Scientist: How does a small helical binder grip a site made mostly of loops, where exposed backbone and charged groups lie among a few greasy side chains? The target is a fungal homolog of translationally controlled tumor protein.

Target sequence: MLLYKDVISGDELISDAYSLKEVDDVVYEVNCDMVQIKPGEVDIGANPSAEENEEVLEDGVETVNNVVYSFRLVPTSYTKKDYQLYLKGYMKKLREYLQVHSPDRVEAFEKGVTAFVKKILANFKDYDFYVGESMNPDGMVVLLNYREDGVTPYMIFFKDGLKEEKL

Starting minibinder: SIREGTERVLERVEELVEKGALPAGLLINIVLRAGFYPEDEDQRRFLEIAKAALEKLAEDPEQGPEVKKQAREVIEEIEKAEKQ

The two are predicted to dock like this:
């Protein structure tokens, strides 16, 4: 299994247990699912006999995005101004990282991110924002949008901001 | 480990708060994760810095109403903790 970590924060962001679609040589897109979870269901010794009736109970049952839950991504909010400020710092840090570790990627990264960011800013209200588990403010901000069907959530990761770890 | 970096994240957060460059939702979530433990001197210091920033956010016309409401709620929790 390949685990993808944030090159800046080291946070675990996604894995190849999910289908990563590369778009425009700049991002991975991952379709998500909304799933139901029950707090405390892992306490096997306490209540194994009560499992069958939880779908009738709305109490304590949460509907969550499977990627958000699996990687403990944290929701956040940005004004357009704050996001532009964040991106300026993030692009600088990532360019510096790429100049050392993947210099052949620098030109493609700068072109791809510039075009991608114009699209995000033009449609800013369509996006939700998440950060990795550490909440490192310099780390990758993962974007959430919905497919054209209006119901399928997908998340967007900057390809050049990820490093792979074989498990 | 990225878990080891929590102290570095808080130092970076304080720097960004002083510059007015930390997004509101991230600040709110960091405060909520840190908790309201008035017995911890380092956490009390952080909460004082965070409260000042949240007060500015609660009055910022560019922030949405839900974010401003959350900011005010967190300020109230900080103030309750300060009285104990």

Colleague: It has to cover the greasy patches while giving polar groups partners to replace the water they lose. The structures and outcomes here all come from computed predictions, with nothing measured.

Scientist: Each step mutates the best design so far, the parent. Does R12K/L26F make the binder stick better?

Colleague: No, predicted binding is far worse. In the parent, Arg12 on the binder's first helix forms a salt bridge with target Asp138. Leu26, on the second helix, rests against target Met135 and Pro137. The variant has no reliable pose. Lysine's shorter reach or phenylalanine's bulk could be responsible.

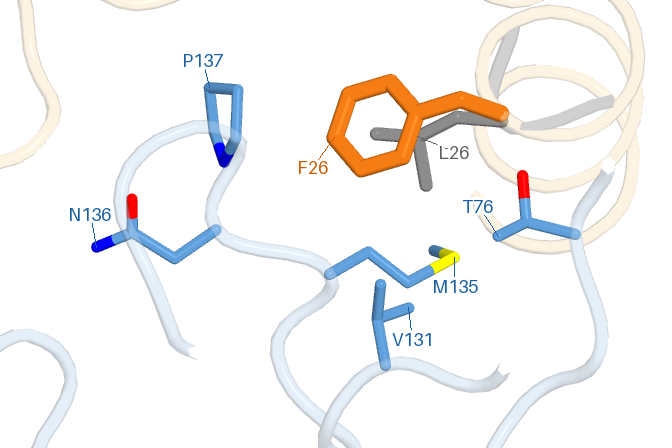
L26F is shown near target Met135 and Pro137, with the old side chain gray, the new one orange and target residues blue. The close-ups each come from a single predicted structure, whose polar contacts are dashed; the text goes by what most predictions agree on, which may be fewer bonds.

Scientist: Following A21S/R33M, how does the binder compare with the parent?

Colleague: It is predicted to bind far worse. Binder Ala21, in a loop, only grazes target Leu85. Arg33, on the second helix, hydrogen-bonds to the backbone of target Glu133 and lies against Met135. Methionine cannot donate that bond, which may explain why no convincing complex forms, though Ser21 could contribute.

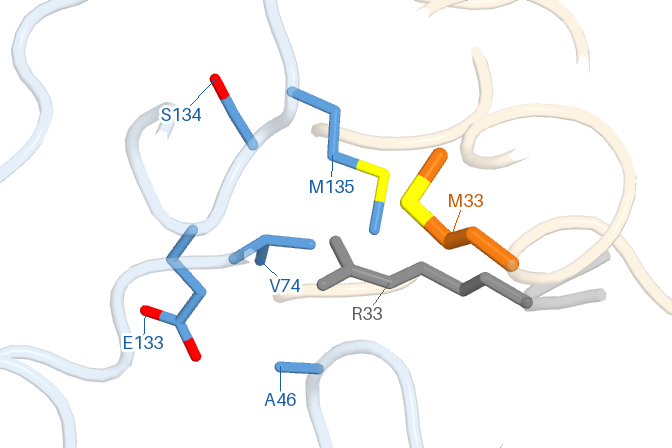
R33M is shown near target Glu133 and Met135.

Scientist: Does I28V/A52P damage the interface?

Colleague: No, predicted binding benefits, and this becomes the parent. Neither position, on the binder's second and third helices respectively, touches the target steadily before or after. The contacts don't explain the gain.

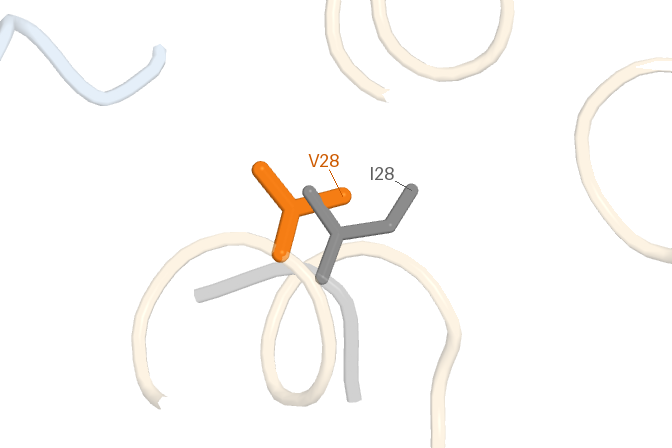
I28V is shown, with no target residue close enough to draw.

Scientist: Does R33I improve binding?

Colleague: No, modelled binding is far worse, with no dependable pose. This mutation comes alone, so the loss belongs to position 33. Isoleucine is greasy enough to suit target Met135, but it is short and offers the Glu133 backbone no hydrogen bond.

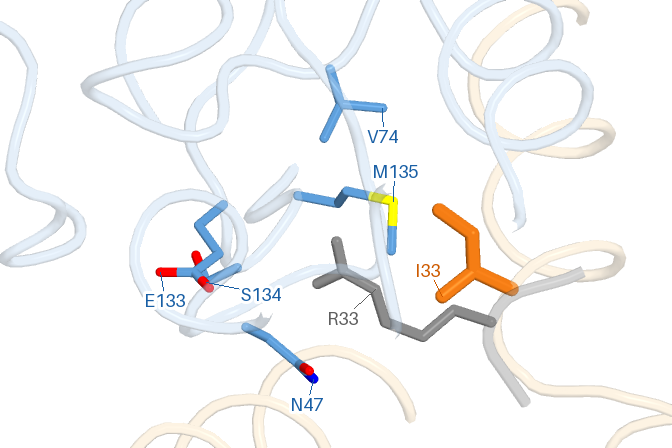
R33I is shown near target Val74, Glu133 and Met135.

Scientist: How does R33L/Q63E compare with the parent?

Colleague: It is expected to bind far worse, and the binder's placement becomes uncertain. Leucine also lacks arginine's donor groups. Binder Gln63, in a loop, just brushes target Thr79 and Asp82, so glutamate might add repulsion from that aspartate. This step cannot separate the effects.

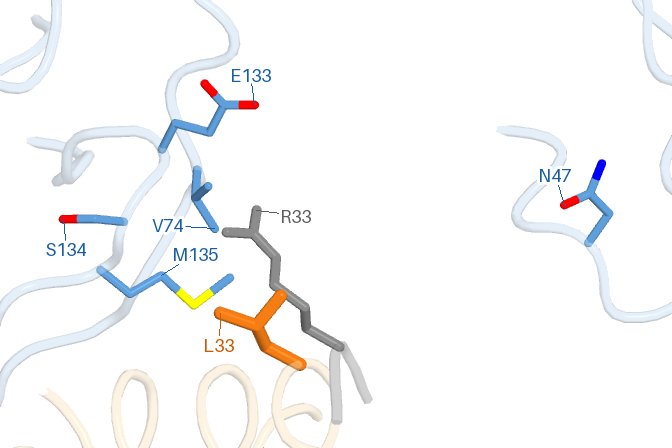
R33L is shown near target Glu133 and Met135.

Scientist: Does N29D harm the interface?

Colleague: No, it is predicted to help, and it carries forward. Asn29, on the binder's second helix, hydrogen-bonds to the backbone of target Pro75. Asp29 instead bonds to and packs against Thr76, and a carboxylate is a good acceptor for threonine. The pose also shifts: binder Pro23 gains contact with target Asp82, while binder Leu26 loses its backbone bond to Thr76 and its packing on Met135. The benefit may reflect that whole rearrangement.

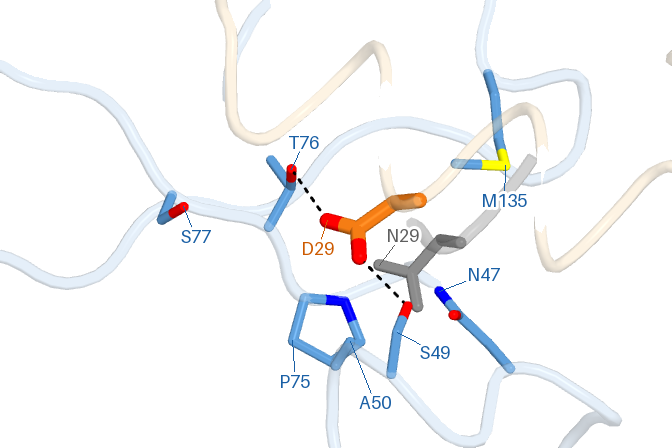
N29D is shown near target Pro75, Thr76 and Ser77.

Scientist: Does R12A tighten binding?

Colleague: No, computed binding is far worse. Binder Ala12 still touches target Pro137 but loses the packing and salt bridge with Asp138. Binder Glu15 now also sits near Asp138, pairing two negative charges. Arginine's bridge seems to outweigh its own closeness to the target's positive Lys93.

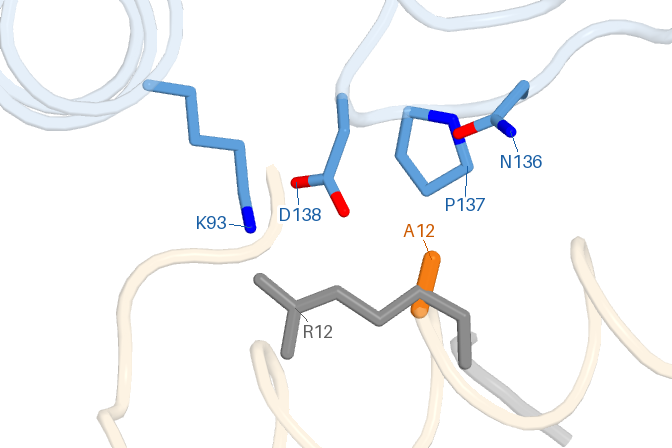
R12A is shown near target Lys93, Pro137 and Asp138.

Scientist: Following L22M/I30F, where does the binder stand?

Colleague: It is predicted to bind far better and becomes the parent. Met22, in a binder loop, packs against target Pro137 as leucine does. Phe30, on the second helix, takes over isoleucine's contact with Met135, and binder Leu26 gains packing against target Thr76. Flexible methionine may fit the proline more closely, and aromatic rings often pair well with methionine's sulfur, but neither mutation can claim the gain alone.

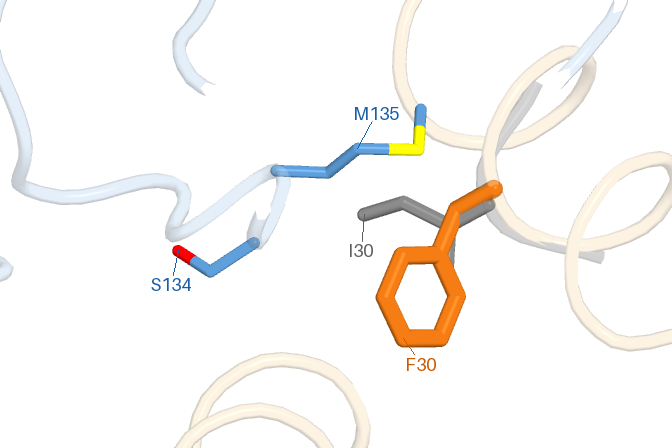
I30F is shown near target Ser134 and Met135.

Scientist: Does L16I/F30D damage the interface?

Colleague: Yes, predicted binding suffers greatly, and no trustworthy pose remains. Leu16, on the binder's first helix, covers target Pro137, and isoleucine branches differently. Aspartate replaces the ring beside Met135 with a charge that is costly to shield from water. I suspect the charge, though either could matter.

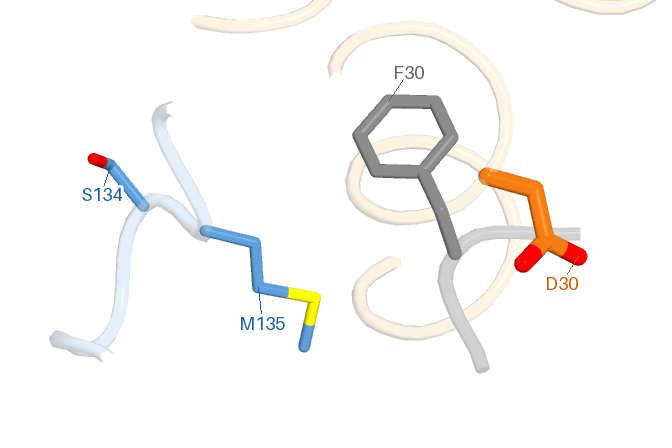
F30D is shown near target Ser134 and Met135.

Scientist: Does M22A/R33N make the binder hold on better?

Colleague: No, it is predicted to hold far worse, without a settled pose. Alanine removes most of the side chain covering target Pro137. Asparagine can donate hydrogen bonds, but is probably too short to reach the Glu133 backbone as arginine does. Both losses are plausible causes.

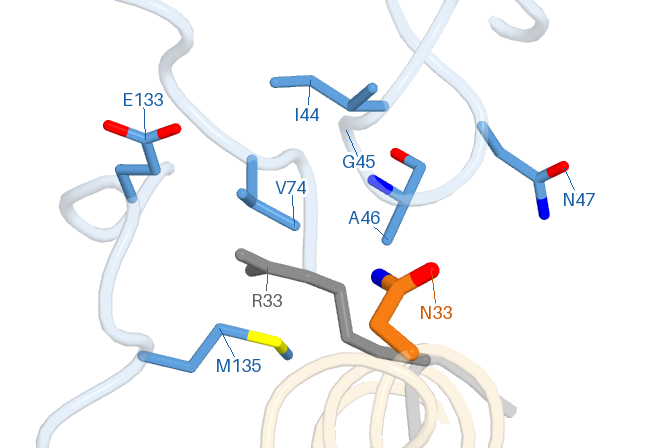
R33N is shown near target Glu133 and Met135, with the variant laid onto the parent's pose.

Scientist: How does R33L by itself compare with the parent?

Colleague: Modelled binding is far worse, again with no reliable placement. Leucine is therefore enough to do the damage in this parent, without Q63E. Arginine probably suits the spot because its long stem lies on target Met135 while its tip bonds to the Glu133 backbone.

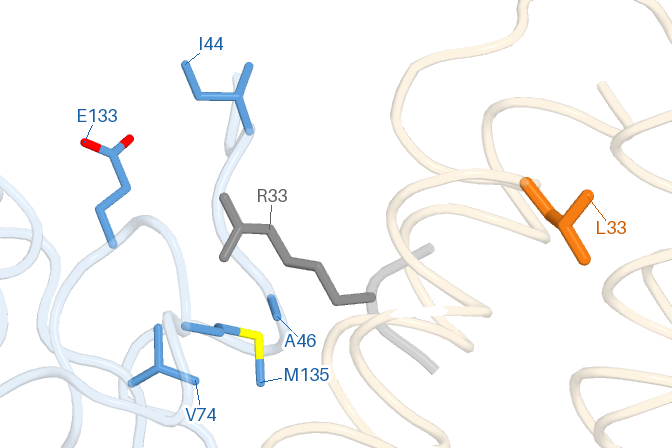
R33L is shown near target Val74, Glu133 and Met135, with the variant laid onto the parent's pose.

Scientist: Does P23K hurt the interface?

Colleague: Yes, binding is expected to suffer badly. Pro23, in the loop before the binder's second helix, nestles against target Tyr78 and Asp82. Lysine could in principle pair with that aspartate, yet no credible complex emerges. Proline's compact ring may both fit the tyrosine and hold the loop in shape.

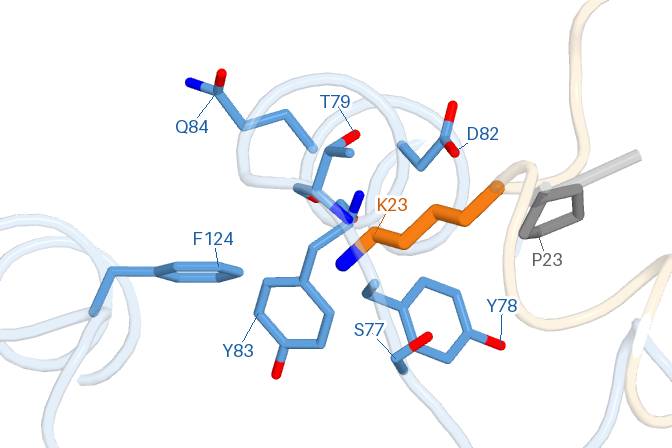
P23K is shown near target Tyr78 and Asp82, with the variant laid onto the parent's pose.

Scientist: Does F30T improve binding?

Colleague: No, predicted binding stays roughly where it is, so the parent keeps Phe30. Binder Thr30 only skims target Met135, where the ring packs against it. An aromatic side chain thus looks dispensable here. That hints that Met22 matters in the L22M/I30F gain, without proving it.

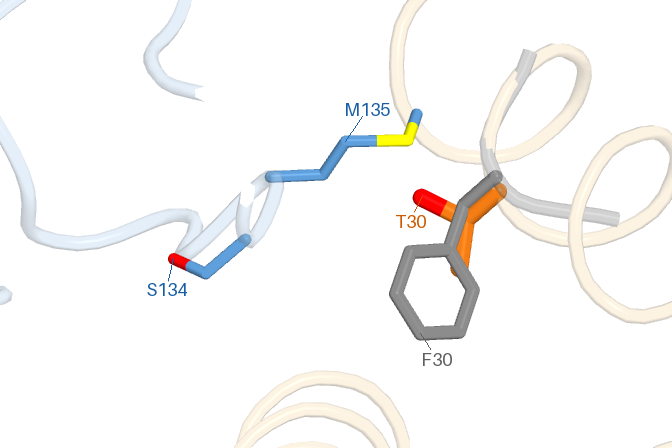
F30T is shown near target Ser134 and Met135.

Scientist: Following E62H, how does the binder fare against the parent?

Colleague: It is predicted to bind far worse, with no well-defined pose. Glu62, in a binder loop, makes only glancing contact with target Lys81. Losing a negative charge near that lysine may matter, but so light a contact doesn't explain so large a drop.

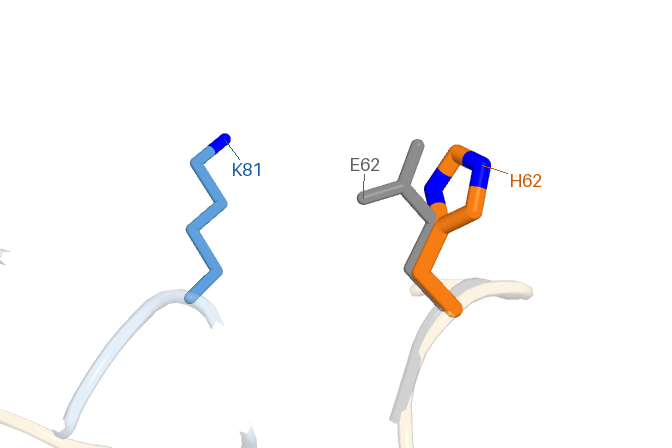
E62H is shown near target Lys81, with the variant laid onto the parent's pose.

Scientist: Does V9I/L16Q damage the interface?

Colleague: Yes, computed binding suffers heavily. On the binder's first helix, Val9 packs against target Asn136, whereas Ile9 merely grazes it and Ser134. Gln16 keeps little of leucine's contact with Pro137, and binder Asp29 loses its packing on target Thr76. A polar amide probably covers proline poorly, but the two mutations aren't tested apart.

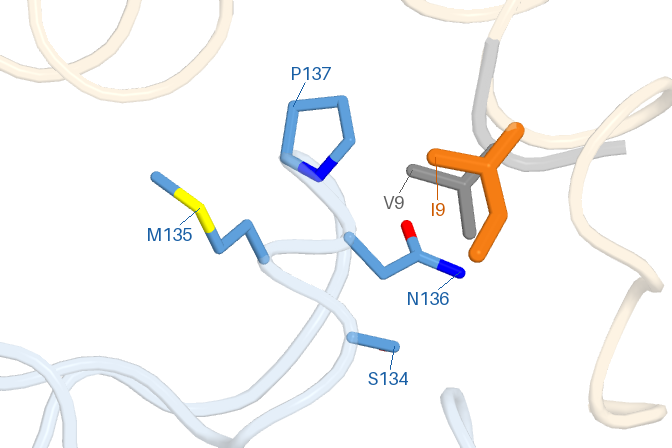
V9I is shown near target Ser134, Asn136 and Pro137.

Scientist: Which design comes out best overall?

Colleague: The one carrying I28V/A52P, N29D and L22M/I30F. It is predicted to bind far better than the start, with a confidently modelled interface.

Final sequence: SIREGTERVLERVEELVEKGAMPAGLLVDFVLRAGFYPEDEDQRRFLEIAKPALEKLAEDPEQGPEVKKQAREVIEEIEKAEKQ

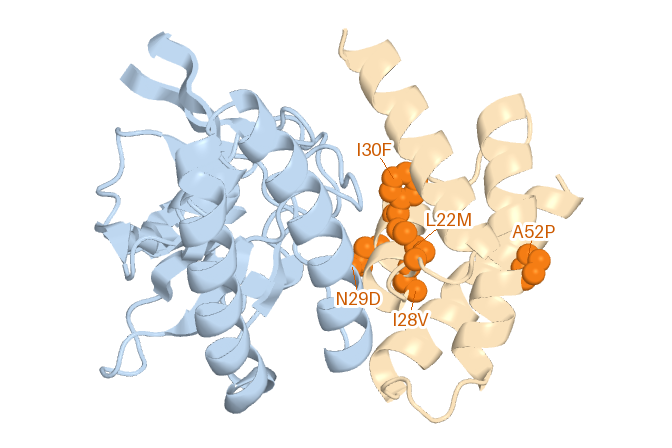
The final complex is shown with the target pale blue, the binder pale orange and side chains that differ from the start as orange spheres.

Scientist: So what does this target want from a binder?

Colleague: The predictions favor a greasy cluster around target Pro137, supplied by binder Val13, Leu16, Met22 and Leu26, with Val9 against neighboring Asn136. They favor arginine at binder position 12 to bridge to target Asp138, and at 33 to span Met135 and reach the Glu133 backbone.

On the target's other loop, they favor binder Asp29 bonding to Thr76 and Pro23 against Tyr78. In the final model, the backbones of binder Ala24 and Leu26 also bond to target Asp82 and Thr76, respectively. Binder position 30 accepts phenylalanine or threonine.

They argue against alanine at 12, nonpolar replacements at 33, lysine at 23 and histidine in place of Glu62. A negative charge at 30, a polar residue at 16 and a small one at 22 also look risky, though that evidence comes only from paired mutations.